# Nanobody swaps on the helical face of an HPt domain

The nanobody covers a mostly helical surface of an HPt domain-containing protein from Chromatiaceae. Small alanine and glycine residues lie among leucine, methionine and tyrosine side chains, with glutamates and arginines nearby. Every structure and outcome here is computed, and none comes from a binding experiment.

Target sequence: MSPNPVSQFDSLSARDEESALESAGDDAALAAELFEALIMGLPAEIESLRACLGESDWPGLAEYAHQTRGATRYCGVPALDAAIEALERAARASDPLRCSEGLAQVEVQVKRLVEP

Starting binder sequence: EVQLVESGGGLVQPGRSLTLSCAASGFISRPIVMGWYRQAPGKQRELVAAIFDKRTKYADSVKGRFTISRDNAKNSIYLQMNSLRPEDTALYYCARVQFDPDEPPHIVWGQGTQVTVSS

Backbone model:
């Protein structure tokens, strides 16, 4: 089996609990609840991104990526958030190759975060 | 803003069942994480059950007795509570996680519905 590709986002941490706490106003219970909500919702978000990519629906891909950042920007997941931001930019540029690579990078960072 | 309205609470004897309902107002075009929390007097609010699409999560104290479900057509979630115990007595809140790309996330809470399990 091939190893996972090296990601340009691997220099960022997968989980940054201090950032998550700060975003939650130093409320540790809230930070934990938001992170659990992120984790619970990620598989469906990824499937929506894949569907848009497979249909060449670049406006939809950009919108789903944008909405996913509503969670990833604030839950202390800097590597995943950066990967989704790059995917959103690629989708807004309607660039199929960058979108395909961008989704692959998002999937790498999801695995890094949740470790199957 | 989305509002959440709970119903179905009441006074029941131990061993009996109740179904809680939570209706969300407003337009929801994407799957969102919703759930039930409860707060007993003098205790902190705790998660009871959460649902996203077909995925569910339960507090250990209610596994096997409570079931969360969703009806997308009615924009509602439900909590079926079986084999109720006095320890389940609490104010039960419907909750929805609100993610917004431009603002910090928060939880939208309903007003709560009281469940009392007593002889």
């Amino acid at each position: 089996m091939s190893p996972n590709p090296v990601s340009q986002f691997d220099s960022l941490s997968a989980r940054d609990e201090e950032s998550a706490l700060e975003s939650a106003g130093d409320d540790a219970a809230l930070a934990a609840e938001l992170f659990e909500a992120l984790i619970m919702g990620l598989p469906a978000e990824i499937e929506s991104l894949r569907a848009c990519l497979g249909e060449s629906d670049w406006p939809g891909l950009a919108e789903y990526a944008h909405q996913t950042r509503g969670a990833t920007r604030y839950c202390g997941v800097p590597a995943l958030d950066a990967a989704i931001e790059a995917l959103e930019r690629a989708a807004r540029a309607s660039d199929p190759l960058r979108c395909s690579e961008g989704l692959a990078q998002v999937e790498v960072q999801v695995k890094r975060l949740v470790e199957p | 803003e989305v509002q959440l309205v709970e119903s179905g609470g009441g006074l029941v004897q131990p061993g009996r069942s109740l179904t809680l309902s939570c209706a969300a107002s407003g337009f929801i075009s994407r799957p969102i994480v919703m759930g039930w929390y409860r707060q007993a007097p003098g205790k902190q609010r705790e998660l009871v059950a959460a649902i996203f699409d077909k995925r569910t999560k339960y507090a250990d104290s209610v596994k096997g007795r409570f079931t969360i479900s969703r009806d997308n057509a009615k924009n509602s979630i439900y909590l079926q509570m079986n084999s109720l115990r006095p320890e389940d007595t609490a104010l039960y809140y419907c909750a929805r996680v609100q993610f917004d790309p431009d603002e910090p996330p928060h939880i939208v809470w309903g007003q709560g519905t009281q469940v009392t399990v007593s002889s």

Numbering is sequential along each chain, without an antibody scheme. Each trial alters the incumbent, the best design so far.

## p.Arg30Lys and p.Phe99Met

Can lysine replace arginine in CDR1 while methionine replaces phenylalanine in CDR3? The pair ranks lower than the start. Binder Arg30 forms a salt bridge with target Glu45, and binder Phe99 covers target Ala37, Gly70, Ala71 and Cys75. The variant cannot be placed reliably, and neither swap can be blamed alone.

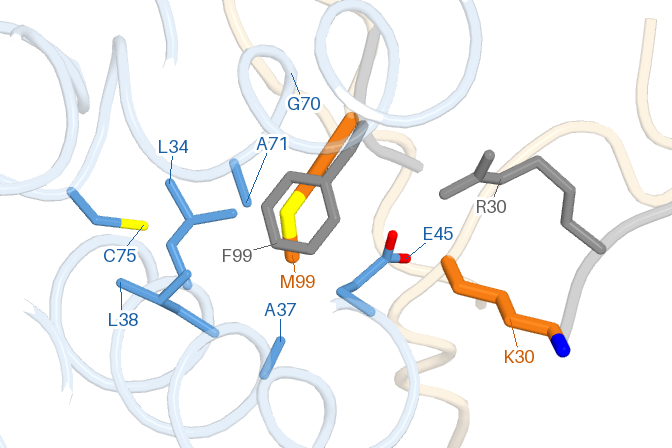
Swaps p.Arg30Lys and p.Phe99Met, with old side chains gray, new ones orange, and target residues including Glu45 and Ala71 blue. Each close-up shows one of several predicted models, with close polar atoms joined by dashes; the text counts only contacts that most of the models share.

## p.Arg30Leu

What does leucine alone do at position 30? It is computed to be unfavorable. No dependable pose emerges, but leucine cannot reproduce arginine's salt bridge to target Glu45, a plausible cost.

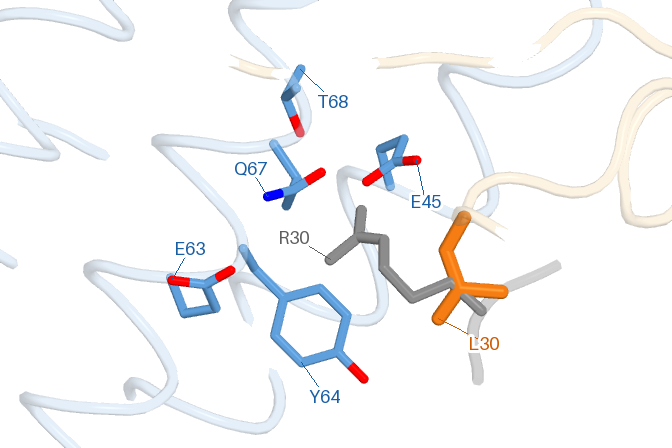
Swap p.Arg30Leu, laid onto the earlier pose beside target Glu45, Tyr64 and Gln67.

## p.Phe52Tyr and p.Arg55Val

How does CDR2 fare with an added hydroxyl and one less charge? The pair ranks higher and becomes the incumbent. Binder Tyr52 keeps the ring's contacts with target Met40, Gly41 and Ala44 and adds a hydrogen bond to Glu45. Binder Val55 meets target Met40, where arginine met Pro43. Either the polar bond or the nonpolar contact could account for the gain.

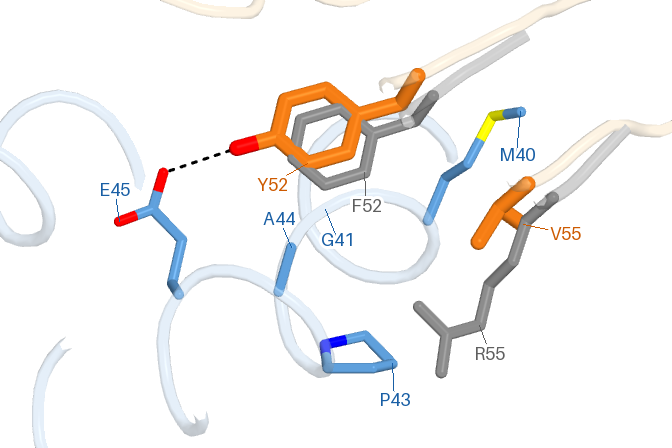
Swaps p.Phe52Tyr and p.Arg55Val with target Met40, Pro43 and Glu45.

## p.Asp100Pro

Does proline suit a CDR3 position that only grazes target Gly70 and Tyr74? The swap is inferior by the score. Proline still grazes Gly70, but binder Phe99 loses target Cys75, and binder Pro101 loses target Gln67 and Gly70. The constrained backbone may displace these neighbors.

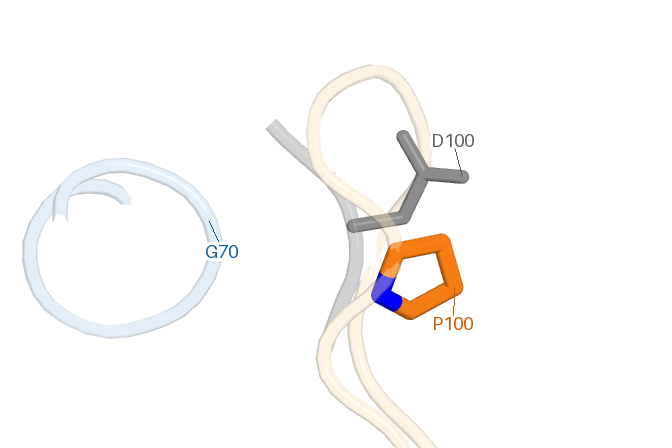
Swap p.Asp100Pro beside target Gly70.

## p.Pro101Ser

What follows when serine takes the next position? The design ranks lower. Binder Pro101 rests against target His66, Gln67 and Gly70, with backbone hydrogen bonds to Arg73 and Tyr74. Serine holds only His66, and its hydrogen bond there apparently fails to compensate.

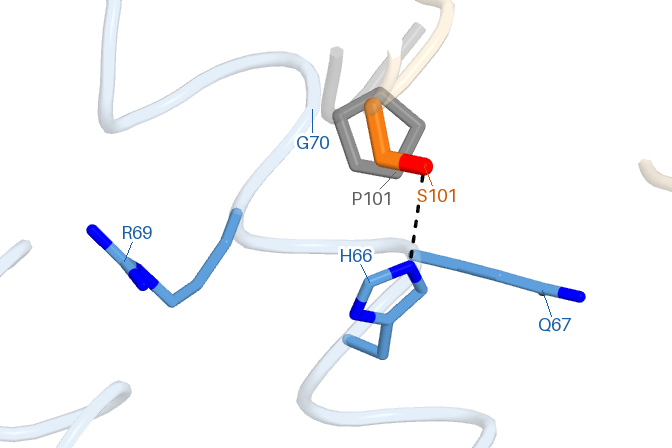
Swap p.Pro101Ser with target His66, Gln67 and Gly70.

## p.Pro105Val

Can valine stand in for proline farther along CDR3? It ranks far lower. Binder Pro105 lies against target Leu34 and Tyr74, while the variant has no trustworthy placement. Since valine is also nonpolar, proline's shape or backbone restraint probably matters.

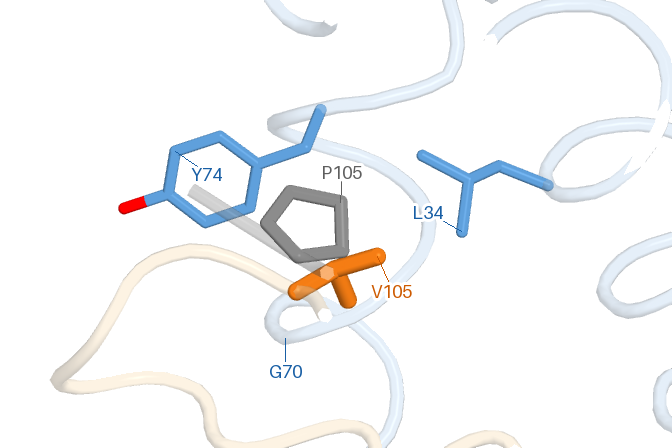
Swap p.Pro105Val with target Leu34 and Tyr74.

## p.Ile51Arg, p.Asp100Gly and p.Pro101Asp

What if arginine enters CDR2 while glycine and aspartate enter CDR3? The combination is computed to be strongly unfavorable. Binder Ile51 and Asp100 hardly reach the target, whereas Pro101 engages it closely. With the new pose uncertain, contacts cannot identify the cause.

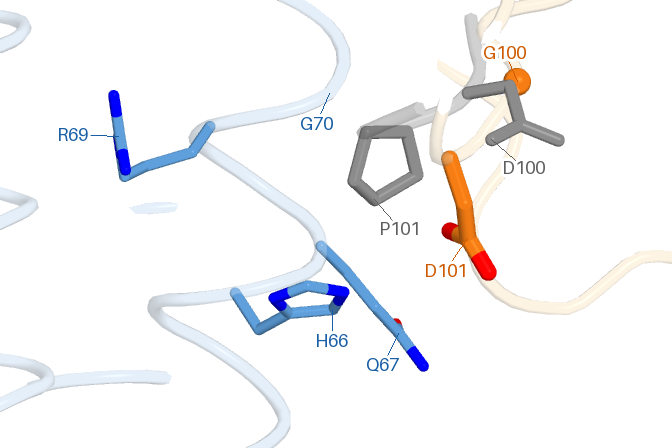
Swaps p.Asp100Gly and p.Pro101Asp near target His66, Arg69 and Gly70.

## p.Ile32Asn, p.Phe99Trp and p.Pro101Tyr

How do two larger CDR3 side chains fare alongside an asparagine in CDR1? The trio is superior by the score and is carried forward. Binder Trp99 adds target Leu34 to phenylalanine's contacts. Binder Tyr101 keeps the backbone bonds, lies along target Arg69 and Arg73, and hydrogen-bonds to Arg69. Binder position 32 makes no lasting contact before or after. This trial alone cannot divide the credit.

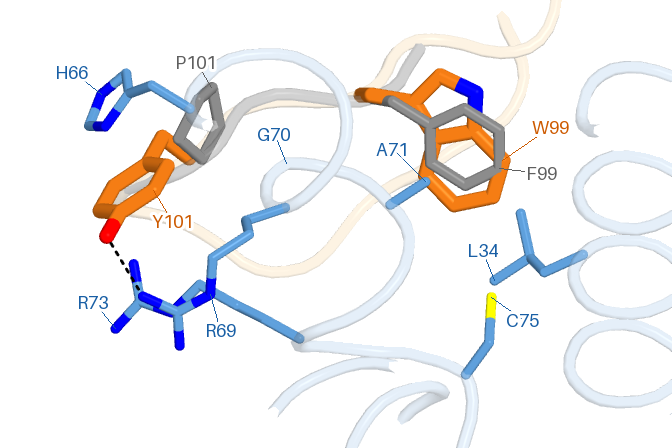
Swaps p.Phe99Trp and p.Pro101Tyr with target Leu34, Arg69 and Arg73.

## p.Val33Phe, p.Ala50Phe and p.Tyr52His

What happens with two phenylalanines and a histidine around target Met40? The design ranks far lower. Binder Phe33 adds target Gly41 and binder Phe50 stays on Met40, but binder His52 loses both Met40 and the bond to target Glu45. Those losses, or crowding against the helix, may be responsible.

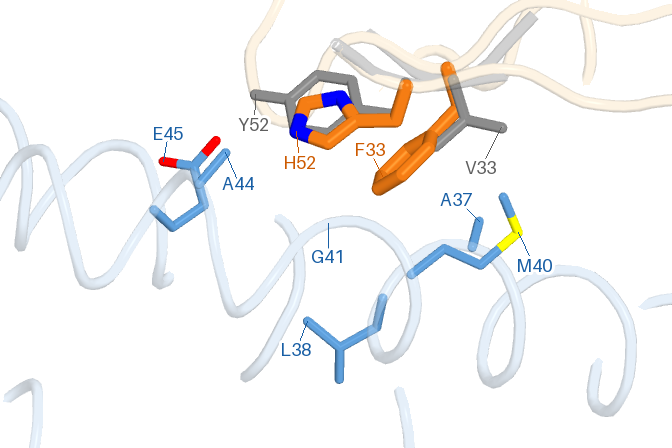
Swaps p.Val33Phe and p.Tyr52His with target Ala37, Met40 and Glu45.

## p.Tyr101Pro

What does restoring proline at 101 do? The reversal is computed to be unfavorable. Proline keeps the backbone bonds and regains target Gln67, but gives up Arg69 and the packing against Arg73. This isolates a benefit of tyrosine, probably its reach along those arginines.

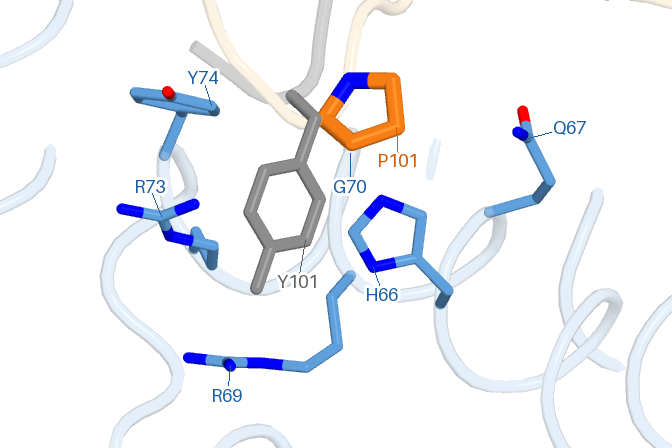
Swap p.Tyr101Pro with target Gln67, Arg69 and Arg73.

## p.Tyr52Asn, p.Val97Leu and p.Glu103Tyr

How does a smaller residue at 52 combine with larger ones at 97 and 103? The result is far inferior by the score. The pose shifts: binder Asn52 bonds to target Ser48, and binder Leu97 meets target Met40 instead of Ala37. Binder position 103 loses its backbone bond to target Tyr74, and Arg30 loses its salt bridge. New contacts elsewhere apparently do not repay these losses.

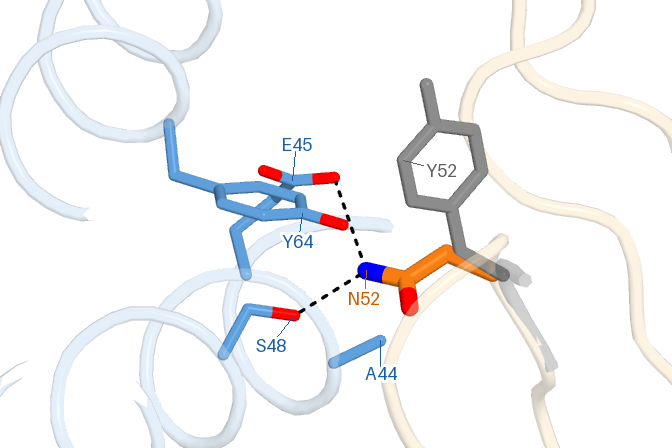
Swap p.Tyr52Asn near target Glu45 and Ser48, with the old binder laid onto the new pose.

## p.Tyr101Ile

Can a branched aliphatic side chain do tyrosine's work? Isoleucine ranks lower. It retains target His66, Arg69, Arg73 and the backbone bonds, but loses Gly70 and the hydrogen bond to Arg69. Nonpolar bulk alone seems insufficient.

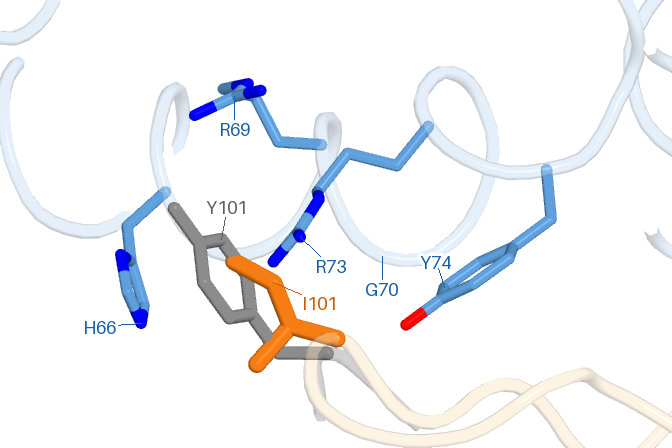
Swap p.Tyr101Ile with target His66, Arg69 and Arg73.

## p.Arg30Tyr, p.Asp100Asn and p.Pro104Leu

What comes of tyrosine at 30 together with two CDR3 swaps? The set is computed to be strongly unfavorable. Binder Leu104 sits more closely against target Ser23 and Tyr74, and binder Asn100 remains peripheral. Binder Tyr30 merely brushes target Glu45 and Gln67, where arginine made a salt bridge and a hydrogen bond. That loss is a likely contributor, though it is not isolated here.

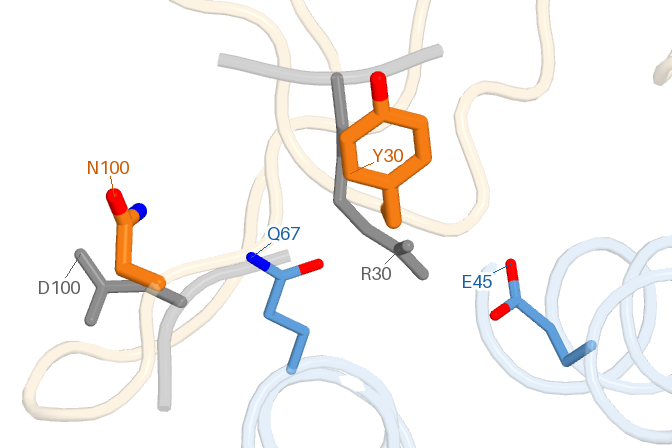
Swaps p.Arg30Tyr and p.Asp100Asn with target Glu45 and Gln67, the old binder laid onto the new pose.

## p.Trp99Phe

How does a return to phenylalanine at 99 compare? It ranks higher and gives a new incumbent. Both rings touch target Leu34, Ala37, Gly70, Ala71 and Cys75, so the contacts do not explain the gain. The earlier trio evidently advanced despite its tryptophan.

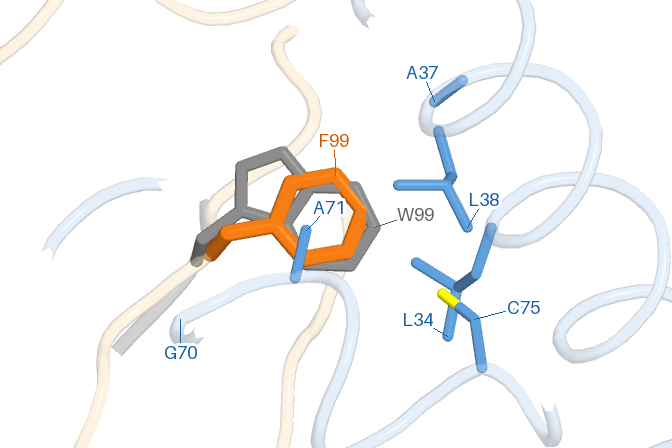
Swap p.Trp99Phe with target Leu34, Ala37, Ala71 and Cys75.

## p.Tyr52Ala

What if the ring at 52 is removed? Alanine is computed to be favorable and is kept. It touches target Met40, giving up Gly41, Ala44 and the bond to Glu45. Meanwhile binder Arg30 gains packing against target Glu45 and Tyr64 and a hydrogen bond to Ser48, although binder Val33 and Phe99 lose some contact. The small side chain may let CDR1 settle more favorably.

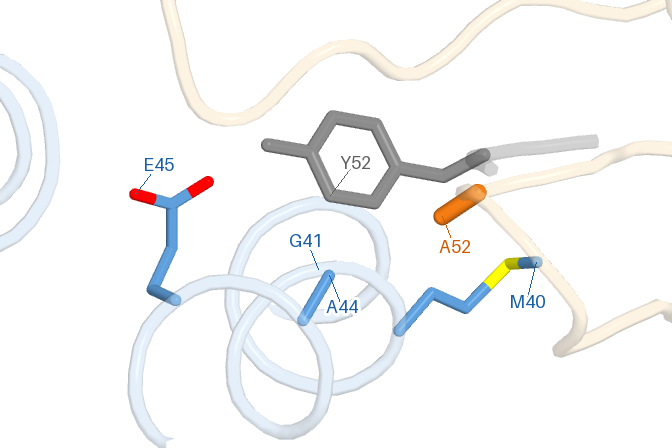
Swap p.Tyr52Ala with target Met40, Ala44 and Glu45.

## p.Arg30Gly, p.Phe99Asn and p.Pro105Gln

Can glycine and two amides serve at these positions? The variant ranks far lower. It yields no reliable pose. Glycine cannot form the salt bridge to target Glu45, and polar amides probably suit the surfaces at target Ala37 and Leu34 less well than the rings they replace.

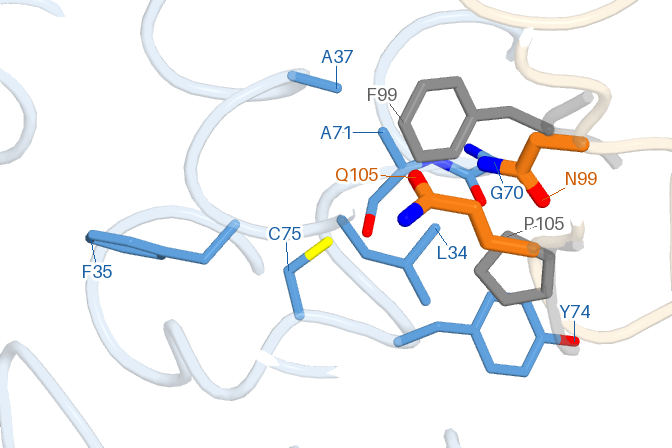
Swaps p.Phe99Asn and p.Pro105Gln, laid onto the earlier pose by target Leu34, Ala37 and Tyr74.

## p.Tyr101Asp

Does a negative charge suit the site beside target Arg69 and Arg73? Aspartate is inferior by the score. It hydrogen-bonds to target His66 but forms no salt bridge, and tyrosine's packing and backbone bonds disappear. Binder Glu103 and Pro104 also lose their hold on target Tyr74, suggesting a wider loosening of the loop.

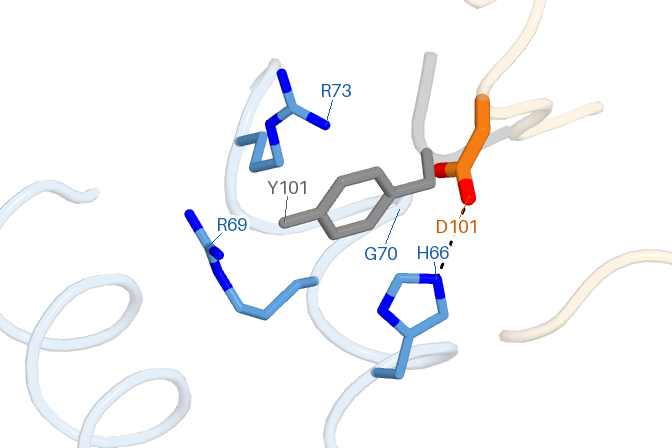
Swap p.Tyr101Asp with target His66, Arg69 and Arg73.

## p.Ile32Asn, p.Phe52Ala, p.Arg55Val and p.Pro101Tyr together

The best design is the incumbent left by p.Tyr52Ala. It carries these four changes, ranks far higher than the start, and has a confidently predicted interface.

Final binder sequence: EVQLVESGGGLVQPGRSLTLSCAASGFISRPNVMGWYRQAPGKQRELVAAIADKVTKYADSVKGRFTISRDNAKNSIYLQMNSLRPEDTALYYCARVQFDYDEPPHIVWGQGTQVTVSS

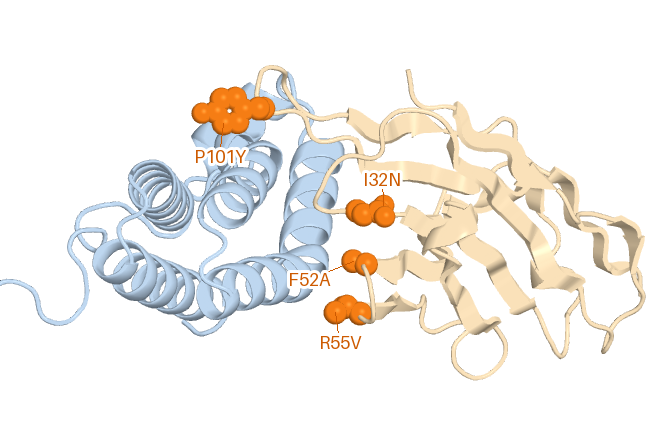
The final complex, with the target pale blue, the binder pale orange, and side chains that differ from the start as orange spheres.

The predictions favor a binder with arginine at 30 facing target Glu45, phenylalanine at 99 over target Ala37, Gly70 and Ala71, tyrosine at 101 along target Arg69 and Arg73, and proline at 105 against target Leu34 and Tyr74. Around target Met40, they favor the compact nonpolar set of binder Ala50, Ala52 and Val55, though only Ala52 is tested alone.

They disfavor proline at 100 and serine, aspartate, isoleucine or proline in place of Tyr101. They also weigh against replacing Arg30 or Pro105, enlarging Phe99 to tryptophan, and the combination that puts bulky rings at 33 and 50 with histidine at 52.